# Shaping a nanobody against ferrous iron transport protein A

Our target is ferrous iron transport protein A from an unclassified member of the Candidatus Altiarchaeales. The site we are looking at joins a glycine-rich loop, a small hydrophobic patch and a pair of oppositely charged side chains.

Here is the target: MRQRGSHRRGSGGGSLPLTMVEKGRKVRITSILCGQGLRHRLGDISLYEGAVVEVIRNDATGPVILKVLDSRVVVGRGQANKIMVNPI

And here is the starting nanobody: QVQLVETGGGLVQPGGSLRLSCTASGFTLSNYWDTWYRQAPGKQRELVAVISPGTGSTNYTDSVRGRFTISRDNTKNMVYLQMNSLKPEDTAVYYCNVIPNTSWGQGTQVTVSS

Folding the sequences together gives this model.
């Protein structure tokens, strides 16, 4: 049986859907609430648990635009709602 | 000690309004992402509204957008949730918190019933 280490700041957690984060903020992806196929495709563009991204655009409608390393990545709003993040 | 206390809940008819208050002690709310969550009976606690540190940008879940307003009073170290056009579906215990979450308060009950 594996137990999580207490070295993380794990109690209480808390995260936001990516769609709730205003432009200009950096965030860390904490979980992706989707099936393995979508998770794999998101991972291929550097969107995986633990990744740090910057929100470049997030209007009330339309896709969310992120900066990941030196690249910009466009994420549909439905998918962005499934990407949970902690602000940094 | 860090503490969050929710007040302002009550019984209200559909279409009515309530204003919830969240008082923080032991830390400064404007330094954090402040949040409201709710938990209906038999359901998981869900995020309802957020207000960002510094800029005070706000956001909401789709089910409450346009009806609920989160705000912060930095001089009183308080966060509010103004709830208008209340529906029976809004019945829940409401909790405030920050991100990352700290210890949960007791919450305040909101019941929307005719």

Every structure and binding outcome we discuss is predicted by computation, and none is measured. Residues are numbered sequentially along each chain, without an antibody numbering scheme.

At the outset, the nanobody's Trp33, Leu47, Val50 and Ile99 gather around the target's hydrophobic Leu16, Met20 and Val21. Its CDR2 loop hydrogen-bonds to the target's Glu22 and Arg25, while CDR3 meets the backbone of target Gly13. Each step mutates the current lead, the best design so far, and is judged against it.

## CDR2 and the charged pair

We begin with Ser57Val. The nanobody's serine lies against target Glu22 and hydrogen-bonds to it. Predicted binding is essentially unchanged, so we keep the starting design. Valine still rests on Glu22, and the nanobody's Ile99 picks up target Pro87. This particular hydrogen bond appears dispensable.

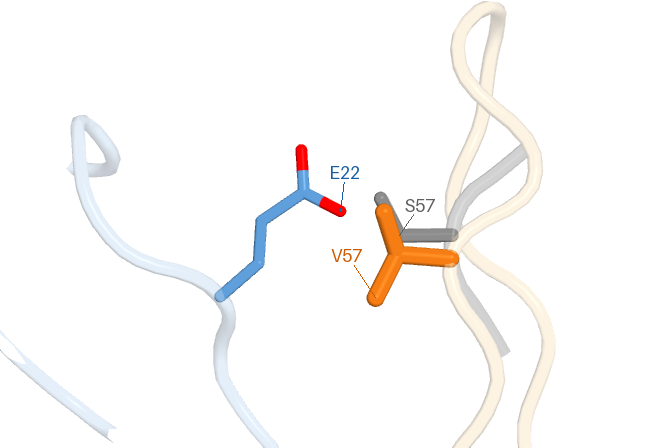
Ser57Val is shown with the old side chain in gray, the new one in orange and target Glu22 in blue. Only one of the repeated predictions is pictured each time, with dashes for its possible hydrogen bonds; the text follows the consensus of the predictions, so the two can differ.

Step two makes the same exchange nearby, Ser52Val, at a serine that hydrogen-bonds to both Glu22 and Arg25 of the target. The variant scores far below the current lead and is dropped. It has no reliable bound structure, but plausibly valine removes the hydroxyl's bonds and offers too little in return.

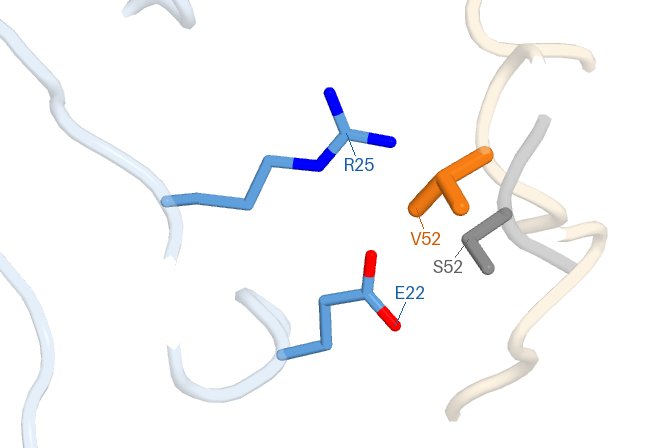
Ser52Val beside target Glu22 and Arg25.

## Around the target's Leu16

Now to CDR3, where Ile99Phe replaces a side chain resting on target Leu16. This variant is predicted to bind worse, and we leave it. Its placement is too uncertain to read contacts from, though a rigid aromatic ring may fit poorly in the isoleucine's space.

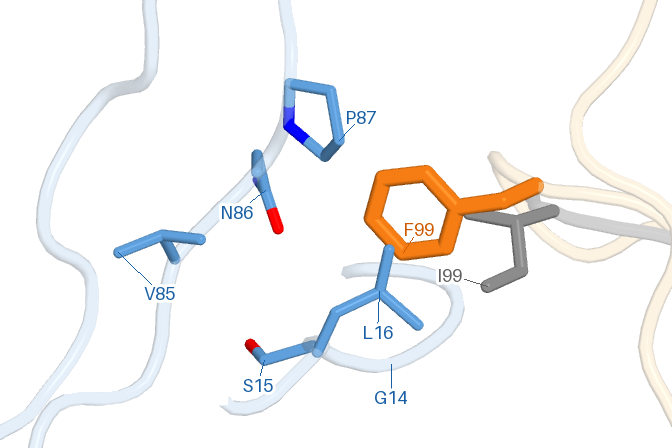
Ile99Phe among target Gly14, Ser15, Leu16, Val85, Asn86 and Pro87.

What about removing that side chain, and its contact with Leu16, through Ile99Gly? Predicted binding is greatly reduced, so isoleucine stays. No dependable complex emerges. The likely reading is that this arrangement of the interface needs the hydrophobic contact, and glycine may also loosen the loop.

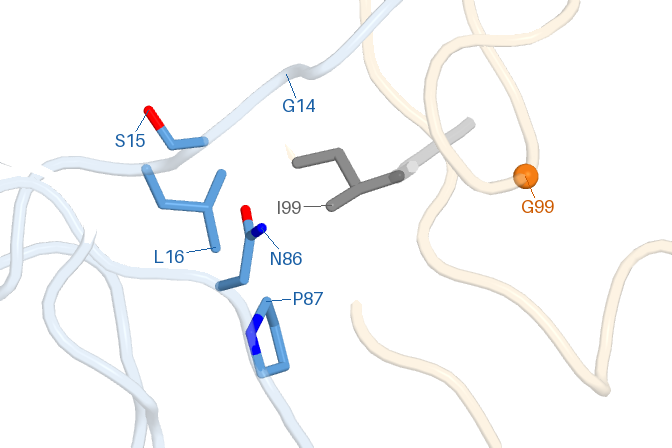
Ile99Gly laid onto the earlier design's pose, with target Gly14, Ser15, Leu16, Asn86 and Pro87.

Step five, Val50Leu, lengthens a nanobody residue that touches target Leu16 and Met20. It scores far below the current lead and is set aside. The prediction cannot place this nanobody with confidence. Both side chains are hydrophobic, so the trouble is probably size or shape.

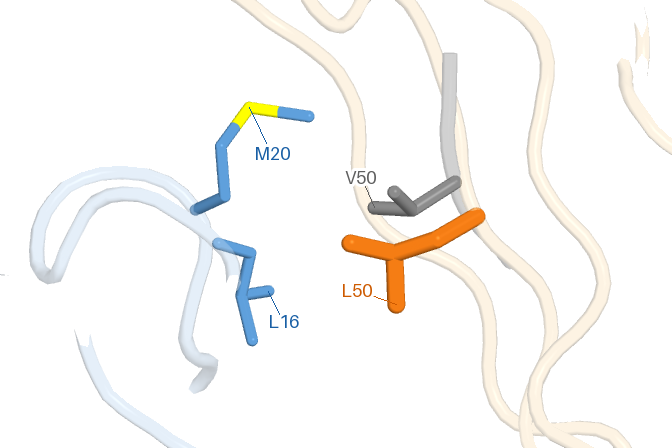
Val50Leu next to target Leu16 and Met20.

## Along the target's Thr19 to Glu22

Next comes Thr55Arg + Ser57Gly + Asn59Thr. The nanobody's Thr55 and Ser57 both hydrogen-bond to target Glu22, while its Asn59 bonds to the backbone of target Thr19 and leans on Met20. The result is about level with the current lead, which we retain.

Arg55 finds no lasting partner and Gly57 only grazes Glu22, but Thr59 bonds to the Met20 backbone and contacts Met20 and Glu22. Elsewhere, nanobody Ile99 reaches target Gly14, and nanobody Arg65 meets target Ala60 while approaching the like charge of target Arg77. Gains and losses may simply cancel.

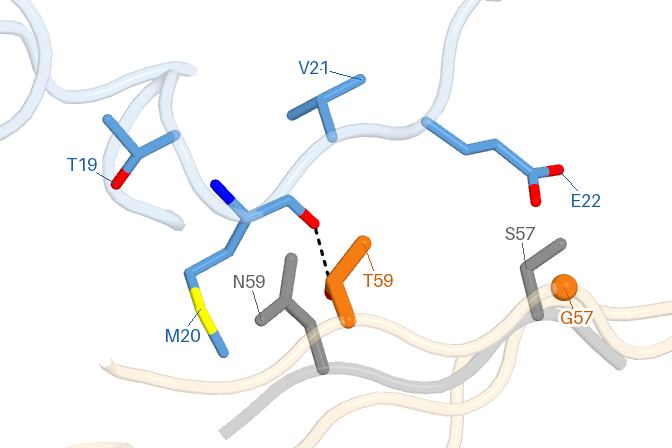
Asn59Thr and Ser57Gly with target Thr19, Met20, Val21 and Glu22.

Asn59Met changes just one of those positions, the asparagine that engages the target's Thr19 backbone and Met20. Predicted binding is reduced, and we move on without it. There is no trustworthy structure to inspect, but methionine lacks the hydrogen-bond donor that asparagine and threonine share, which may matter beside exposed backbone.

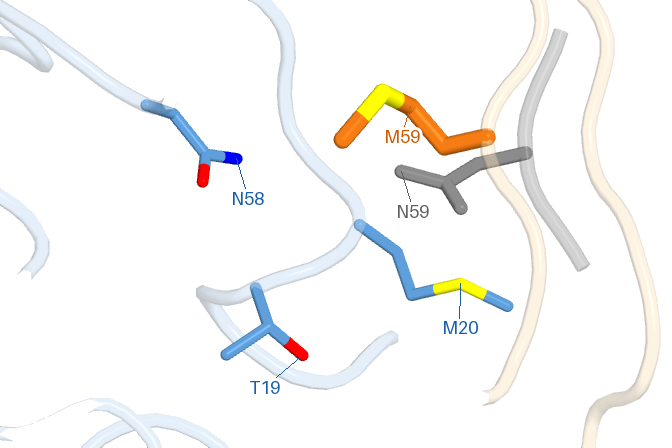
Asn59Met with target Thr19, Met20 and Asn58.

With Ser57Tyr, we return to the serine that touches and hydrogen-bonds to target Glu22. This variant is predicted to bind better and becomes the current lead. The tyrosine lies across target Val21 and Glu22. The nanobody also shifts, so that its Ile99 gains target Gly14 and its Pro53 loses a backbone hydrogen bond to target Arg25. Since valine made no real difference here, the ring's broader reach is the likely benefit.

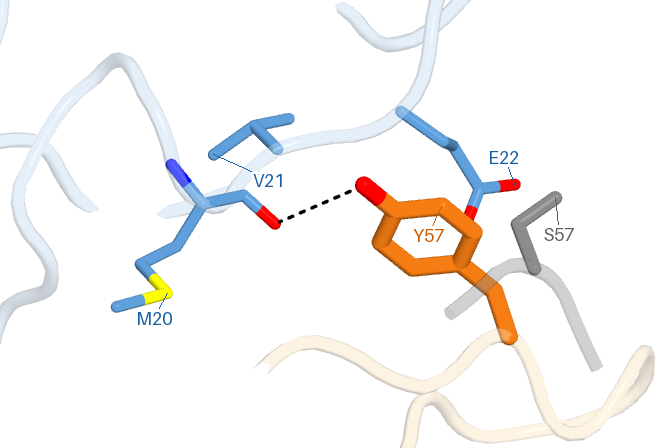
Ser57Tyr alongside target Met20, Val21 and Glu22.

## CDR3, CDR2 and the loops they face

On this new background, step nine repeats Ile99Gly. The isoleucine now touches target Gly14, Ser15 and Leu16. The variant scores far below the current lead and is discarded. Again no bound arrangement is convincing, which suggests that Tyr57 cannot make up for the missing packing.

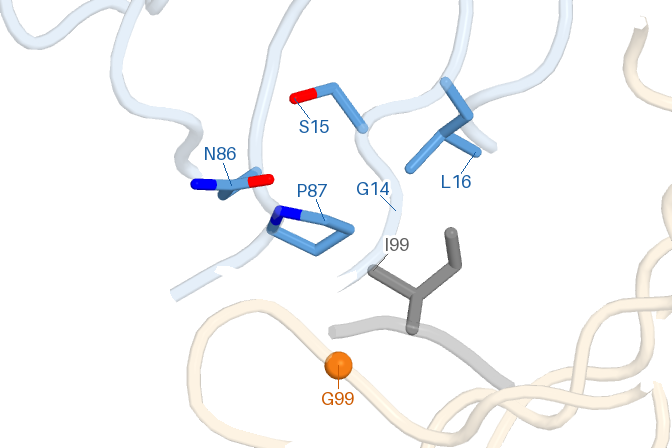
Ile99Gly with target Gly14, Ser15, Leu16, Asn86 and Pro87.

One residue along, Pro100Gly replaces a proline that only brushes target Gly14. Predicted binding is reduced, so the current lead stands. Yet Gly100 makes a backbone-to-backbone hydrogen bond with target Gly13, and nanobody Trp104 gains target Gly12. Those contacts do not explain the loss; perhaps a more flexible loop costs more to hold in place.

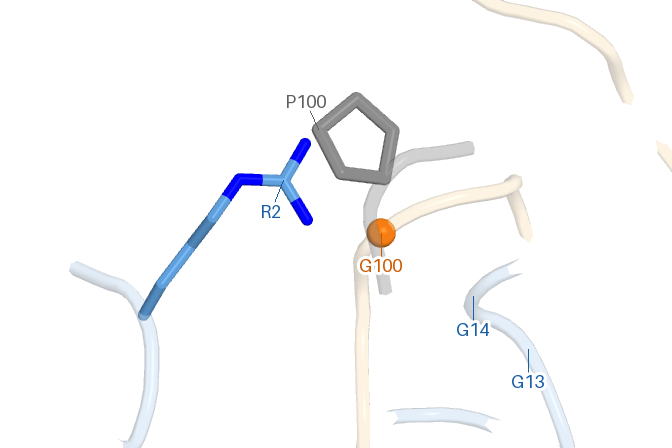
Pro100Gly near target Arg2, Gly13 and Gly14.

Step eleven combines Ser52Phe + Ile99Gly + Pro100Gly. In the current lead, Ser52 only skims target Glu22 and Arg25, Ile99 covers target Gly14 through Leu16, and Pro100 hardly meets Gly14. The combination scores far above the current lead, and all three mutations are carried forward.

The nanobody settles differently, with Phe52 against target Leu16, Val21, Glu22 and Arg25. Gly99 lightly touches target Gly14, Asn86 and Pro87, and the Gly100 backbone bonds to Asn86. Nanobody Trp33 leaves Arg25 and gains target Val27, Val85 and Asn86. Meanwhile, Tyr57 gives up Val21, and Asn59 loses its bond to Thr19.

Remember that each glycine alone was harmful. Perhaps phenylalanine takes over the covering of Leu16, while a trimmed CDR3 lets Trp33 reach new surface. But Ser52Phe is not tested alone, so the credit belongs to the combination.

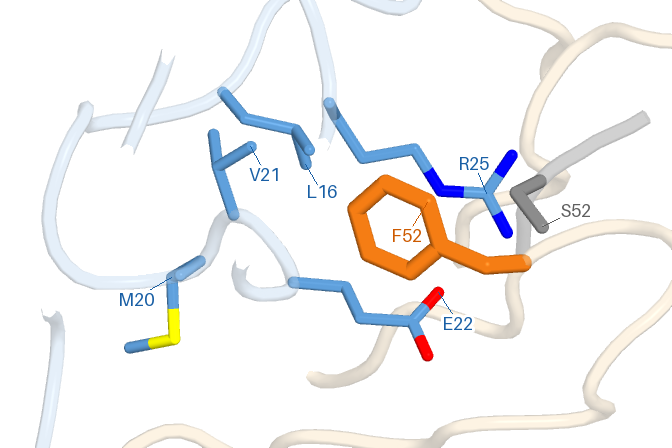
Ser52Phe amid target Leu16, Met20, Val21, Glu22 and Arg25.

## The target's Arg25 and C-terminal stretch

Now consider Pro53Tyr. In the current lead, this proline's backbone once again hydrogen-bonds to target Arg25. Predicted binding is much the same, and we keep proline. Tyrosine makes the same bond and adds no contact, presumably because this position engages the target through its main chain.

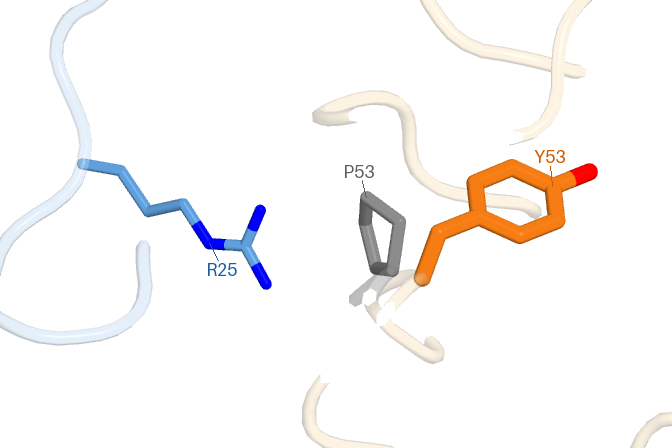
Pro53Tyr beside target Arg25.

Over in CDR1, Tyr32Trp enlarges a ring that sits on target Pro87. Predicted binding is improved, making this variant the current lead. Tryptophan covers both Asn86 and Pro87, and the nanobody shifts again. Its Asn31 now bonds to the backbone of target Ile88, and its Asn59 to that of target Met20. In CDR3, Asn97 loses its contact with target Gly14, and Gly100 and Asn101 lose their backbone bonds to Asn86 and Gly14, respectively. The wider ring and new bonds seem to outweigh those losses.

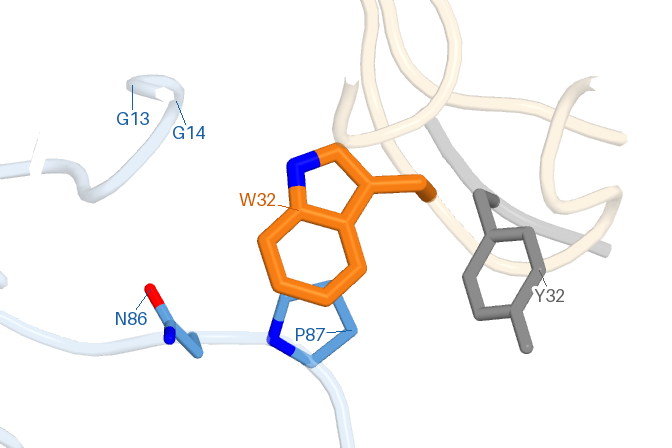
Tyr32Trp with target Gly13, Gly14, Asn86 and Pro87.

Step fourteen is Pro53Asp + Gly100Thr + Ser103Leu. Pro53 has its backbone bond to target Arg25, while the other two residues have no stable contact with the target. The variant is predicted to bind far worse and is not kept.

Asp53 preserves the bond, Thr100 touches target Pro87, and Leu103 finds no steady partner. The nanobody moves, losing the Asn31 and Asn59 hydrogen bonds and the Trp32 contact with Asn86, all gained in the previous step. Threonine may crowd that arrangement, or aspartate may disturb CDR2, but we cannot separate their effects.

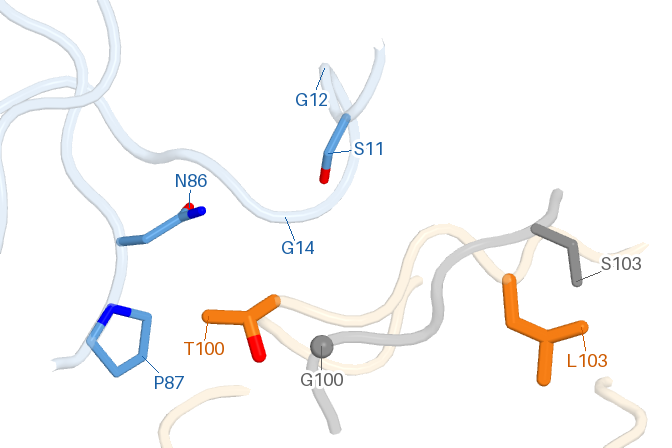
Gly100Thr and Ser103Leu with target Ser11, Gly12, Gly14, Asn86 and Pro87.

## The patch at the target's Leu16 and Met20

Take Val50Ile + Pro53Asp + Asn59Leu. Here Val50 rests on target Leu16, Pro53 bonds to target Arg25, and Asn59 touches target Met20 and bonds to its backbone. Predicted binding is sharply reduced, leaving the current lead in place. The complex is too uncertain to describe. Extra bulk at 50 and a lost polar group at 59 would echo earlier steps, although Asp53 could contribute too.

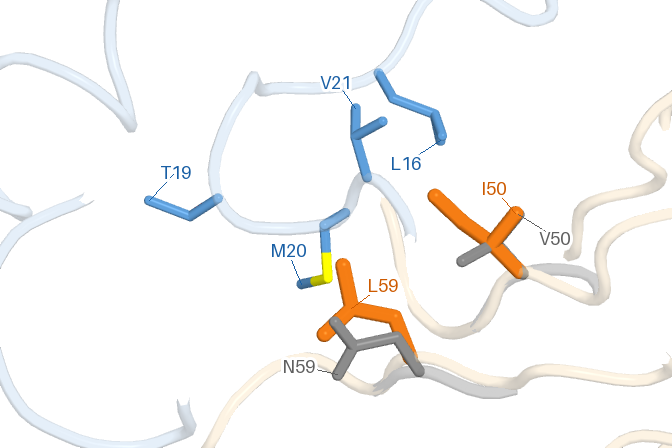
Asn59Leu and Val50Ile laid onto the earlier design's pose, with target Leu16, Thr19, Met20 and Val21.

Val50Glu puts a charge where the nanobody's valine meets target Leu16. It scores far below the current lead, so valine remains. No credible binding geometry is found. A carboxylate here would probably have to shed water against a hydrophobic surface, and glutamate's length may be a further problem.

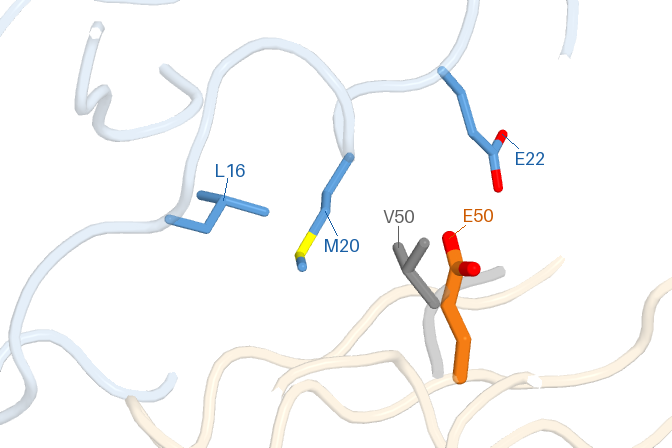
Val50Glu near target Leu16, Met20 and Glu22.

## The interface as a whole

The best design overall comes from step thirteen and carries Tyr32Trp + Ser52Phe + Ser57Tyr + Ile99Gly + Pro100Gly. It is predicted to bind far better than the starting nanobody, and its interface is modelled with confidence.

Its sequence is: QVQLVETGGGLVQPGGSLRLSCTASGFTLSNWWDTWYRQAPGKQRELVAVIFPGTGYTNYTDSVRGRFTISRDNTKNMVYLQMNSLKPEDTAVYYCNVGGNTSWGQGTQVTVSS

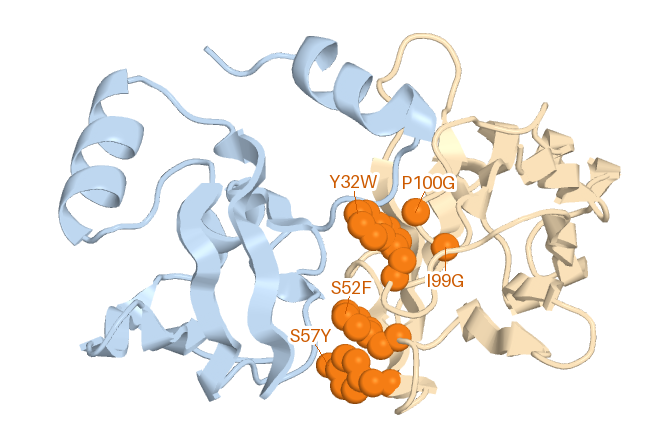
The whole final complex, with the target in pale blue, the nanobody in pale orange and the side chains that differ from the start as orange spheres.

So what does this target want? The predictions favor a hydrophobic center around its Leu16, supplied by the nanobody's Trp33, Leu47, a compact Val50 and an aromatic Phe52. They favor broad rings on the flanks too, with Tyr57 on target Glu22 and Trp32 on target Asn86 and Pro87.

Around that center, the favored design uses neutral polar groups. Its Thr55 bonds to target Glu22 and Arg25, its backbone at 53 bonds to Arg25, and its Asn31, Tyr37 and Asn59 bond to the target's backbone. Some of these positions look permissive: tyrosine is tolerated at 53, as are arginine at 55 and threonine at 59 within an early combination.

The predictions argue against a larger or charged residue at nanobody position 50, a nonpolar one at 59 and valine at 52, with aspartate at 53 only under suspicion. Glycines at 99 and 100 are favored together with Phe52, though neither is favored alone, so those three are best carried as a set.